The target is a PilZ domain-containing protein from Desulfobotulus.

Target sequence: MIRENRKWPRVYFSAKDEVAGEIRIKEELIFSARVLNISEGGLALSLETEPETSFKRGDRFQLKALKGKEMLVLTAPAVMEVRWVTVYEGFKKTGLGCAFLYMIPPDRNRIRRFMEKC

Starting minibinder sequence: MRVFVQEEGKEPLEVFLNENNVVTDMDDEDLEGMIQYFIKLVLELKDITVLFNGRPARIWVEED

Structure prediction before any mutation:
Amino acid sequence: MIRENRKWPRVYFSAKDEVAGEIRIKEELIFSARVLNISEGGLALSLETEPETSFKRGDRFQLKALKGKEMLVLTAPAVMEVRWVTVYEGFKKTGLGCAFLYMIPPDRNRIRRFMEKC
Amino acid sequence: MRVFVQEEGKEPLEVFLNENNVVTDMDDEDLEGMIQYFIKLVLELKDITVLFNGRPARIWVEED
Repeated sequence: MIRENRKWPRVYFSAKDEVAGEIRIKEELIFSARVLNISEGGLALSLETEPETSFKRGDRFQLKALKGKEMLVLTAPAVMEVRWVTVYEGFKKTGLGCAFLYMIPPDRNRIRRFMEKC
Repeated sequence: MRVFVQEEGKEPLEVFLNENNVVTDMDDEDLEGMIQYFIKLVLELKDITVLFNGRPARIWVEED
């Protein structure tokens, strides 16, 4: 190893966990997407492959809330950037890897607590 | 069993797992995340091809 791993730890959710994110793309477009995993630095989303909005690397949107066993509404929406987009034809699902570009520190702590309760 | 990933036009890379989690410290964090997204499906179907940022990527299992 050249150096120690510096990645944020991730929590992975099963289908039974039913974790979802409330996402805002523009002033009026809000949708819910299944969250497959989350860390303090980002999350992975799964969406139905339907063409209301196409996604590509560099697209930005906001995370307003997380829904799991409990609801977490962020104090200020976190800005996310799409890092990767993936599609498997057999799934009819689009996978998005997202990084948090901007998140106020209190909300980062609330994300950590949300991860611990899952 | 051994798991591999190959992006179009590149050499295959071996992916190492621990309990369905990618444990390889891959320099490409985006590729690692995509593999983690599909890993359960790969283990079930053994060989899939997906689009990764619009380009083909193959993820497959070799047994014996």

Every structure here, and every gain, loss or lack of change, is a computational estimate rather than a measurement.

## Trial 1: G33L and L41V

In the binder's first helix, G33 grazes the target's W84, while L41 rests against the target's Y88 and F91. What do G33L and L41V do together?

Prediction: The pair is predicted to weaken binding greatly, and no reliable complex emerges. Leucine may crowd W84, or the shorter valine may fall short of the two aromatic rings. The starting design remains the current lead.

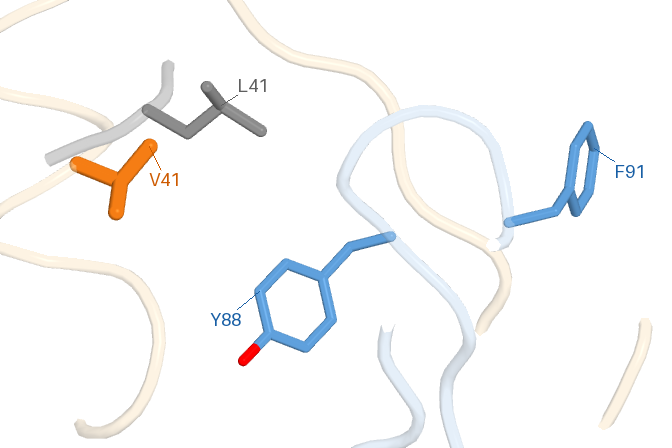
L41V beside target Y88 and F91, with the old side chain in gray, the new one in orange and target residues in blue. Throughout, dashed lines are the polar contacts of just the one model drawn; the text counts only contacts that most of the models share.

## Trial 2: Q36V

Binder Q36, in the same helix, lies against target Y12. How does Q36V fare?

Prediction: The replacement is predicted to be neutral and is not kept. Valine still touches Y12, suggesting that this contact does not need glutamine's amide. Elsewhere, binder E32 loses its salt bridge to target K7.

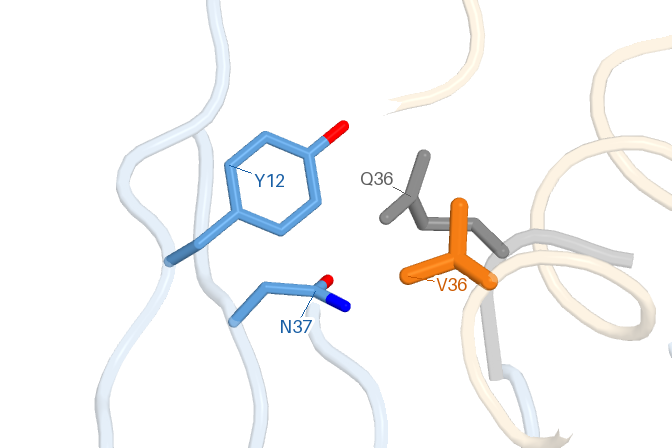
Q36V with target Y12 and N37.

## Trial 3: Y37W

The binder's helical Y37 nestles among target L36, S46, W84, T86 and G95 and hydrogen bonds to S46. What happens with Y37W?

Prediction: Tryptophan is expected to hurt, and the variant cannot be placed with confidence. Its larger ring system probably fits this site poorly, and it lacks tyrosine's hydroxyl. Y37 stays.

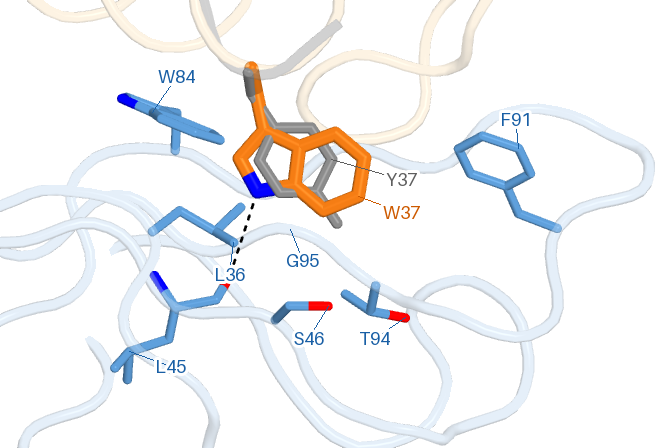
Y37W among target L36, S46, W84 and G95.

## Trial 4: Y37R and F52H

Binder Y37 holds the site around target S46, and F52, on the binder's second strand, leans on target W84. What is the effect of Y37R with F52H?

Prediction: This is a far poorer predicted binder, with no dependable pose, and it is dropped. A flexible, charged arginine seems ill suited to a largely nonpolar site, but the two replacements' effects cannot be separated.

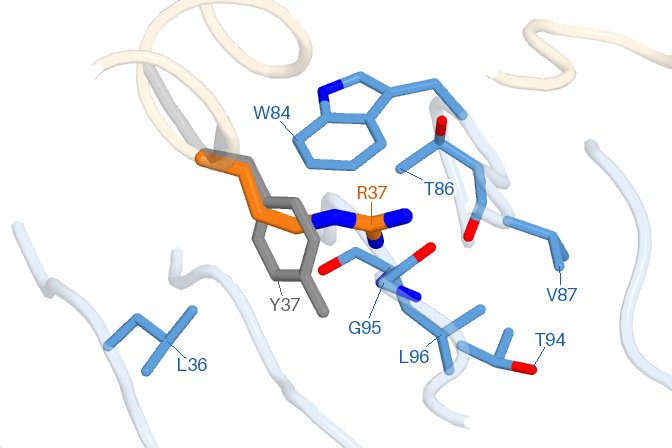
Y37R laid onto the earlier design's pose, near target L36, W84, T86 and G95.

## Trial 5: G33D

Binder G33 has no side chain and only brushes target W84. What does G33D bring?

Prediction: It is computed to be unfavorable, so glycine stays. No trustworthy pose is available to explain why, though there may be little room for a side chain so close to W84.

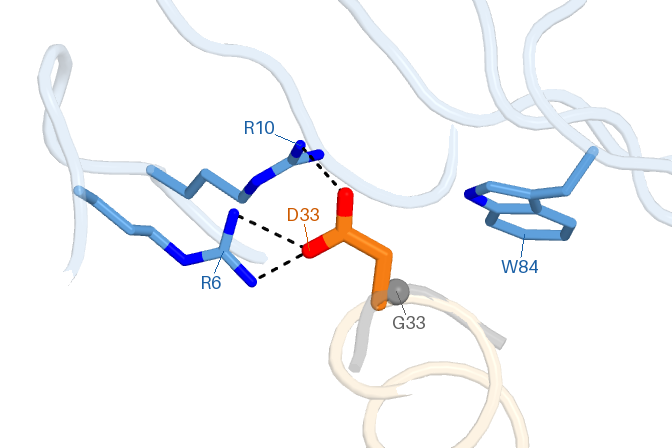
G33D near target R6, R10 and W84.

## Trial 6: D30Q and L51A

The binder's helical D30 forms salt bridges with target R57 and R83 and touches R83 and W84. On its second strand, the backbone of L51 hydrogen bonds to target T86 and V87. How do D30Q and L51A perform?

Prediction: Together they are predicted to be deleterious, and the binding geometry becomes uncertain. Glutamine gives up the charge that pairs with the arginines. Alanine can make the same backbone bonds but favors strands less than leucine, so either could contribute. Neither is kept.

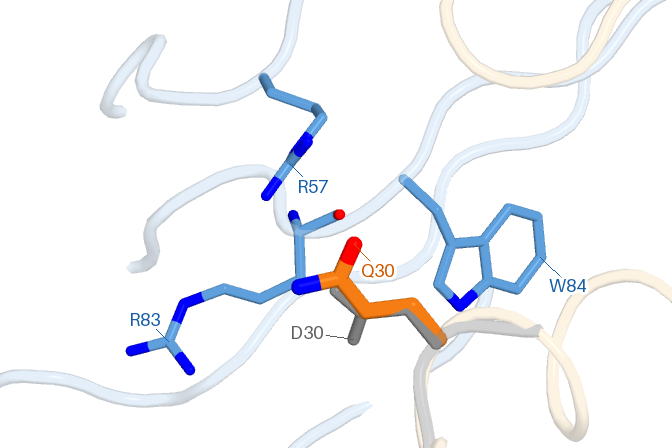
D30Q with target R57, R83 and W84.

## Trial 7: M34H

From the binder's helix, M34 reaches target W84 and T86. What follows from M34H?

Prediction: Histidine is predicted to weaken binding and is set aside. The complex is not confidently modelled, but a rigid, polar ring plausibly settles on this surface less well than flexible, nonpolar methionine.

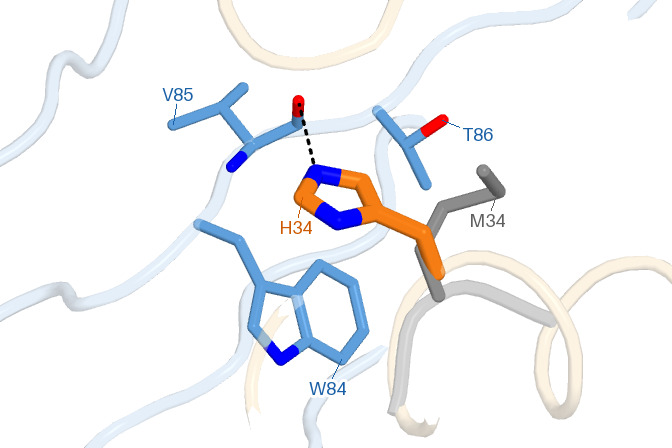
M34H beside target W84, V85 and T86.

## Trial 8: Y37Q

Binder Y37 combines ring packing on target L36, W84 and their neighbors with a hydrogen bond to target S46. How does Y37Q compare?

Prediction: The variant is a poorer predicted binder, without a convincing pose. Glutamine can hydrogen bond but has no broad ring. Alongside the tryptophan result, this suggests that the site depends on tyrosine's particular shape and chemistry, and Y37 is retained.

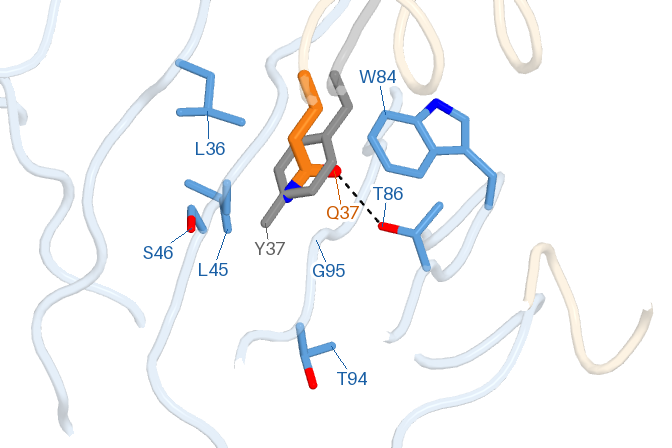
Y37Q among target L36, S46, W84, T86 and G95.

## Trial 9: D30P

Binder D30 sits in the first helix, touching target W84 and pairing with target R57 and R83. What is the outcome of D30P?

Prediction: Proline is computed to be strongly unfavorable and yields no reliable placement. It removes the negative charge and, lacking a backbone NH, may also distort the helix. The current lead keeps D30.

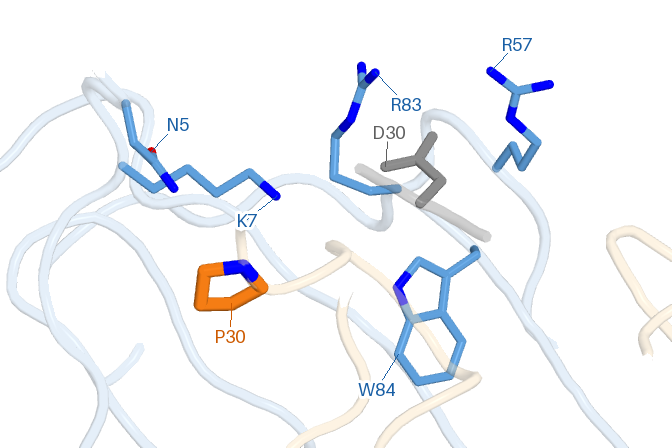
D30P laid onto the earlier design's pose, near target R57, R83 and W84.

## Trial 10: D25Y and Y37E

D25, in a binder loop, makes a salt bridge with target K7, while binder Y37 occupies the site by target S46. What do D25Y and Y37E do?

Prediction: They are expected to hurt badly, and the pose is left unresolved. One removes a charge pair, and the other puts a carboxylate where an aromatic ring was packed. Their shares are unknown, and both are discarded.

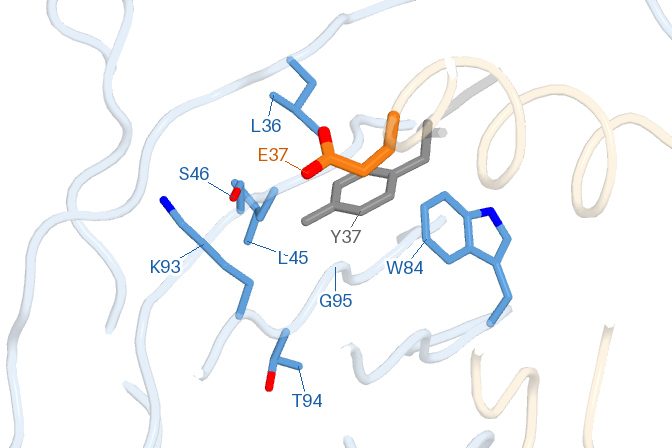
Y37E among target L36, S46, W84 and G95.

## Trial 11: F52Q

On the binder's second strand, F52 lies against target W84. How does F52Q turn out?

Prediction: Predicted binding is essentially unchanged, and the current lead stands. Q52 hydrogen bonds to target T86, and binder F38 gains contact with target V87, while binder positions 34, 37 and 52 no longer rest on W84. The gains and losses appear to cancel.

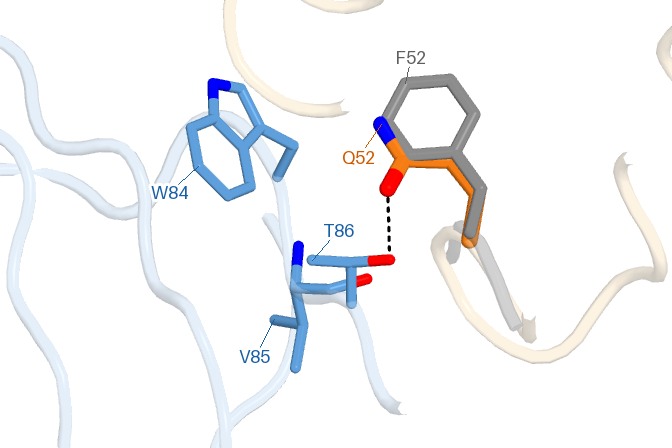
F52Q with target W84, V85 and T86.

## Trial 12: F38Y

The binder's helical F38 sits against target T86 and Y88. What does adding a hydroxyl through F38Y do?

Prediction: It is predicted to strengthen binding greatly, and this variant becomes the current lead. Y38 keeps both packing contacts and adds hydrogen bonds to target T86 and to the backbone of target V87 and Y88, although binder L45 loses touch with Y88. A ring with a polar group probably suits this spot because it can pack and also satisfy nearby hydrogen-bonding partners.

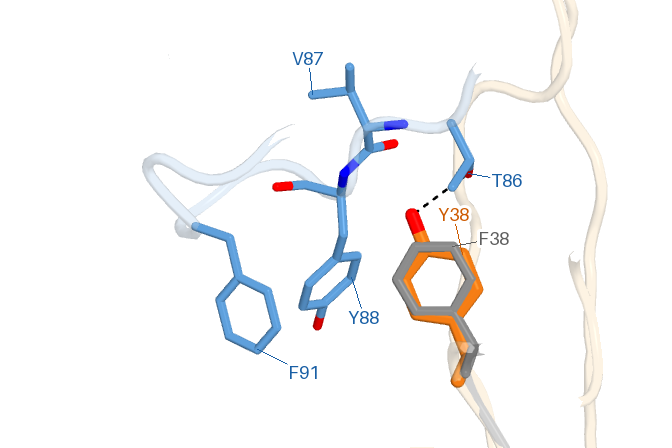
F38Y beside target T86, V87, Y88 and F91.

## Trial 13: Y38I and N53D

Binder Y38 hydrogen bonds to target T86, V87 and Y88. N53, in the loop after the binder's second strand, touches target W84 and hydrogen bonds to the backbone of target V85. What comes of Y38I with N53D?

Prediction: The combination is predicted to be highly deleterious, with no credible pose, and is not adopted. Isoleucine's side chain cannot hydrogen bond, and aspartate lacks the amide that can donate to a backbone carbonyl. Either loss could matter.

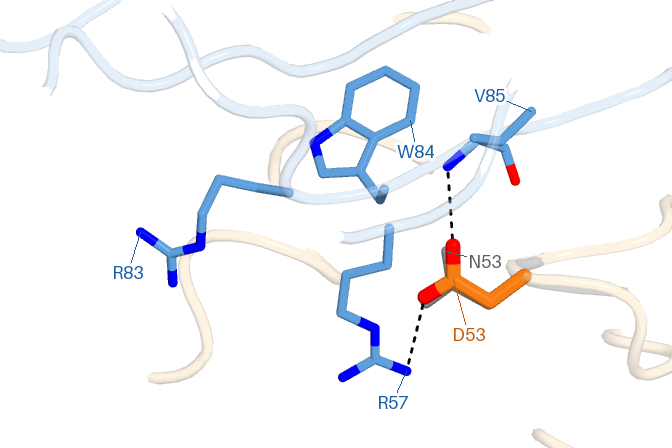
N53D near target R57, R83, W84 and V85.

## Trial 14: Y37N and N53W

Binder Y37 still fills the site by target S46, and binder N53 bonds to the backbone of target V85. How do Y37N and N53W fare?

Prediction: A much poorer predicted binder results, and its position on the target is uncertain. Asparagine may leave the tyrosine site underfilled, while bulky tryptophan may disturb the bonds to V85. Neither is tested alone, and neither is carried forward.

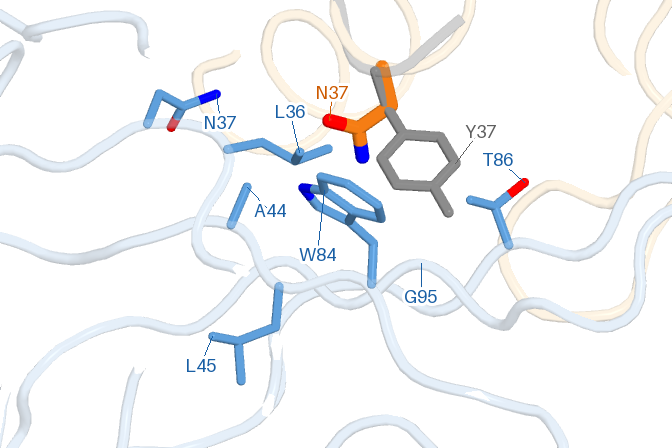
Y37N laid onto the earlier design's pose, near target L36, W84, T86 and G95.

## Trial 15: G33D

Binder G33 still just skims target W84. What does G33D do now that the current lead carries Y38?

Prediction: It is computed to be strongly unfavorable, so glycine remains. D33 forms salt bridges with target R6 and R10 and presses on W84, and binder L51 gains contact with target V87. However, three binder contacts disappear: V22 with target Y12, E29 with target K7, and D30's backbone hydrogen bond with target W84. Making room for the side chain may shift the helix at a cost the new salt bridges do not repay.

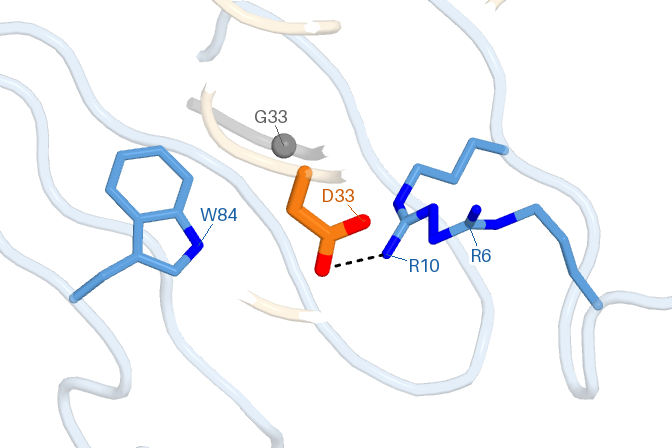
G33D with target R6, R10 and W84.

## Trial 16: E32Q and I59L

The binder's helical E32 forms a salt bridge with target K7, whereas I59, on its third strand, has no lasting contact with the target. What is the effect of E32Q with I59L?

Prediction: The pair is predicted to be beneficial, and both replacements join Y38 in the current lead. Q32 gives up the salt bridge and only grazes target Y12, L59 makes no steady contact, and binder M34 loses its contact with target W84. The contacts do not explain the gain, and neither replacement can be credited alone.

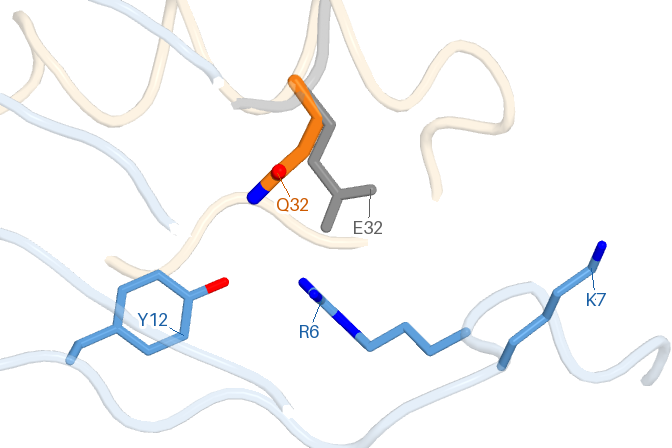
E32Q near target R6, K7 and Y12.

## Trial 17: I48R

I48, on the binder's second strand, is one of several nonpolar residues around target Y88. What happens with I48R?

Prediction: Arginine is expected to hurt substantially and is not kept. It still touches Y88 and adds a hydrogen bond to it, but binder L41 loses contact with target F91. A long, charged side chain probably unsettles this hydrophobic cluster more than the extra bond is worth.

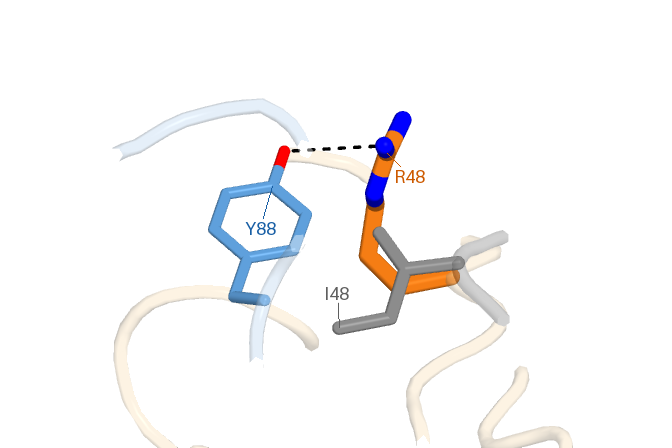
I48R beside target Y88.

## Trial 18: Y38H

Binder Y38 rests on target T86 and Y88 and hydrogen bonds to T86 and the backbone of target V87 and Y88. How does Y38H compare?

Prediction: Histidine is predicted to strengthen binding and enters the current lead. H38 keeps the packing and hydrogen bond with T86 but gives up the contacts with V87 and Y88. Meanwhile, binder L45 returns to Y88, and binder E29 gains a salt bridge with target K7. The smaller ring may preserve the useful T86 bond while letting its neighbors settle more comfortably.

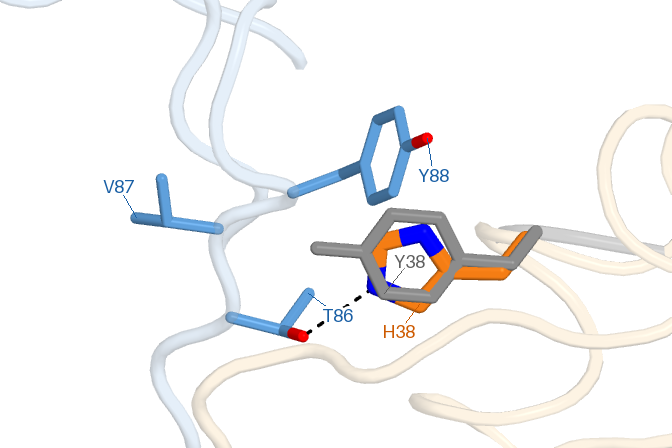
Y38H with target T86, V87 and Y88.

## What this target wants

The best design overall carries E32Q, F38H (by way of tyrosine) and I59L. It is a far better predicted binder than the starting design, with a confidently modelled interface.

Final sequence: MRVFVQEEGKEPLEVFLNENNVVTDMDDEDLQGMIQYHIKLVLELKDITVLFNGRPARLWVEED

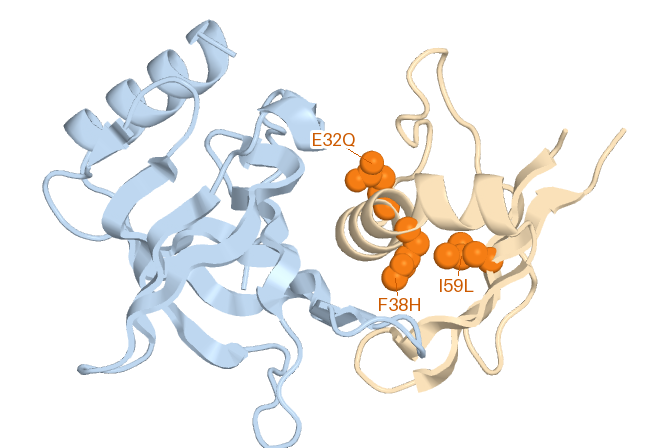
The whole final complex, with the target in pale blue, the binder in pale orange and side chains that differ from the start as orange spheres.

The predictions favor a binder that lays a helix and a strand along the target's W84 to Y88 stretch. On the helix, they favor tyrosine at 37, packed against target L36, T86 and G95 and hydrogen bonded to S46. Position 38 does best with a ring that can hydrogen bond to target T86, histidine ahead of tyrosine and both ahead of phenylalanine. Around these, the favored design keeps glycine at 33, methionine at 34, and acidic E29 and D30 facing target K7 and R83.

Binder L41, L45, I48 and V50 form a nonpolar cluster around target Y88, with L41 also reaching target F91. Binder L51 and N53 pair with the target's backbone at V87 and V85. Positions 36 and 52 appear more forgiving, accepting valine and glutamine respectively.

The predictions argue against replacing binder Y37, adding a side chain at 33, or placing proline at 30, histidine at 34 or arginine at 48. An extra salt bridge or hydrogen bond is no guarantee of better predicted binding when it disturbs the surrounding fit.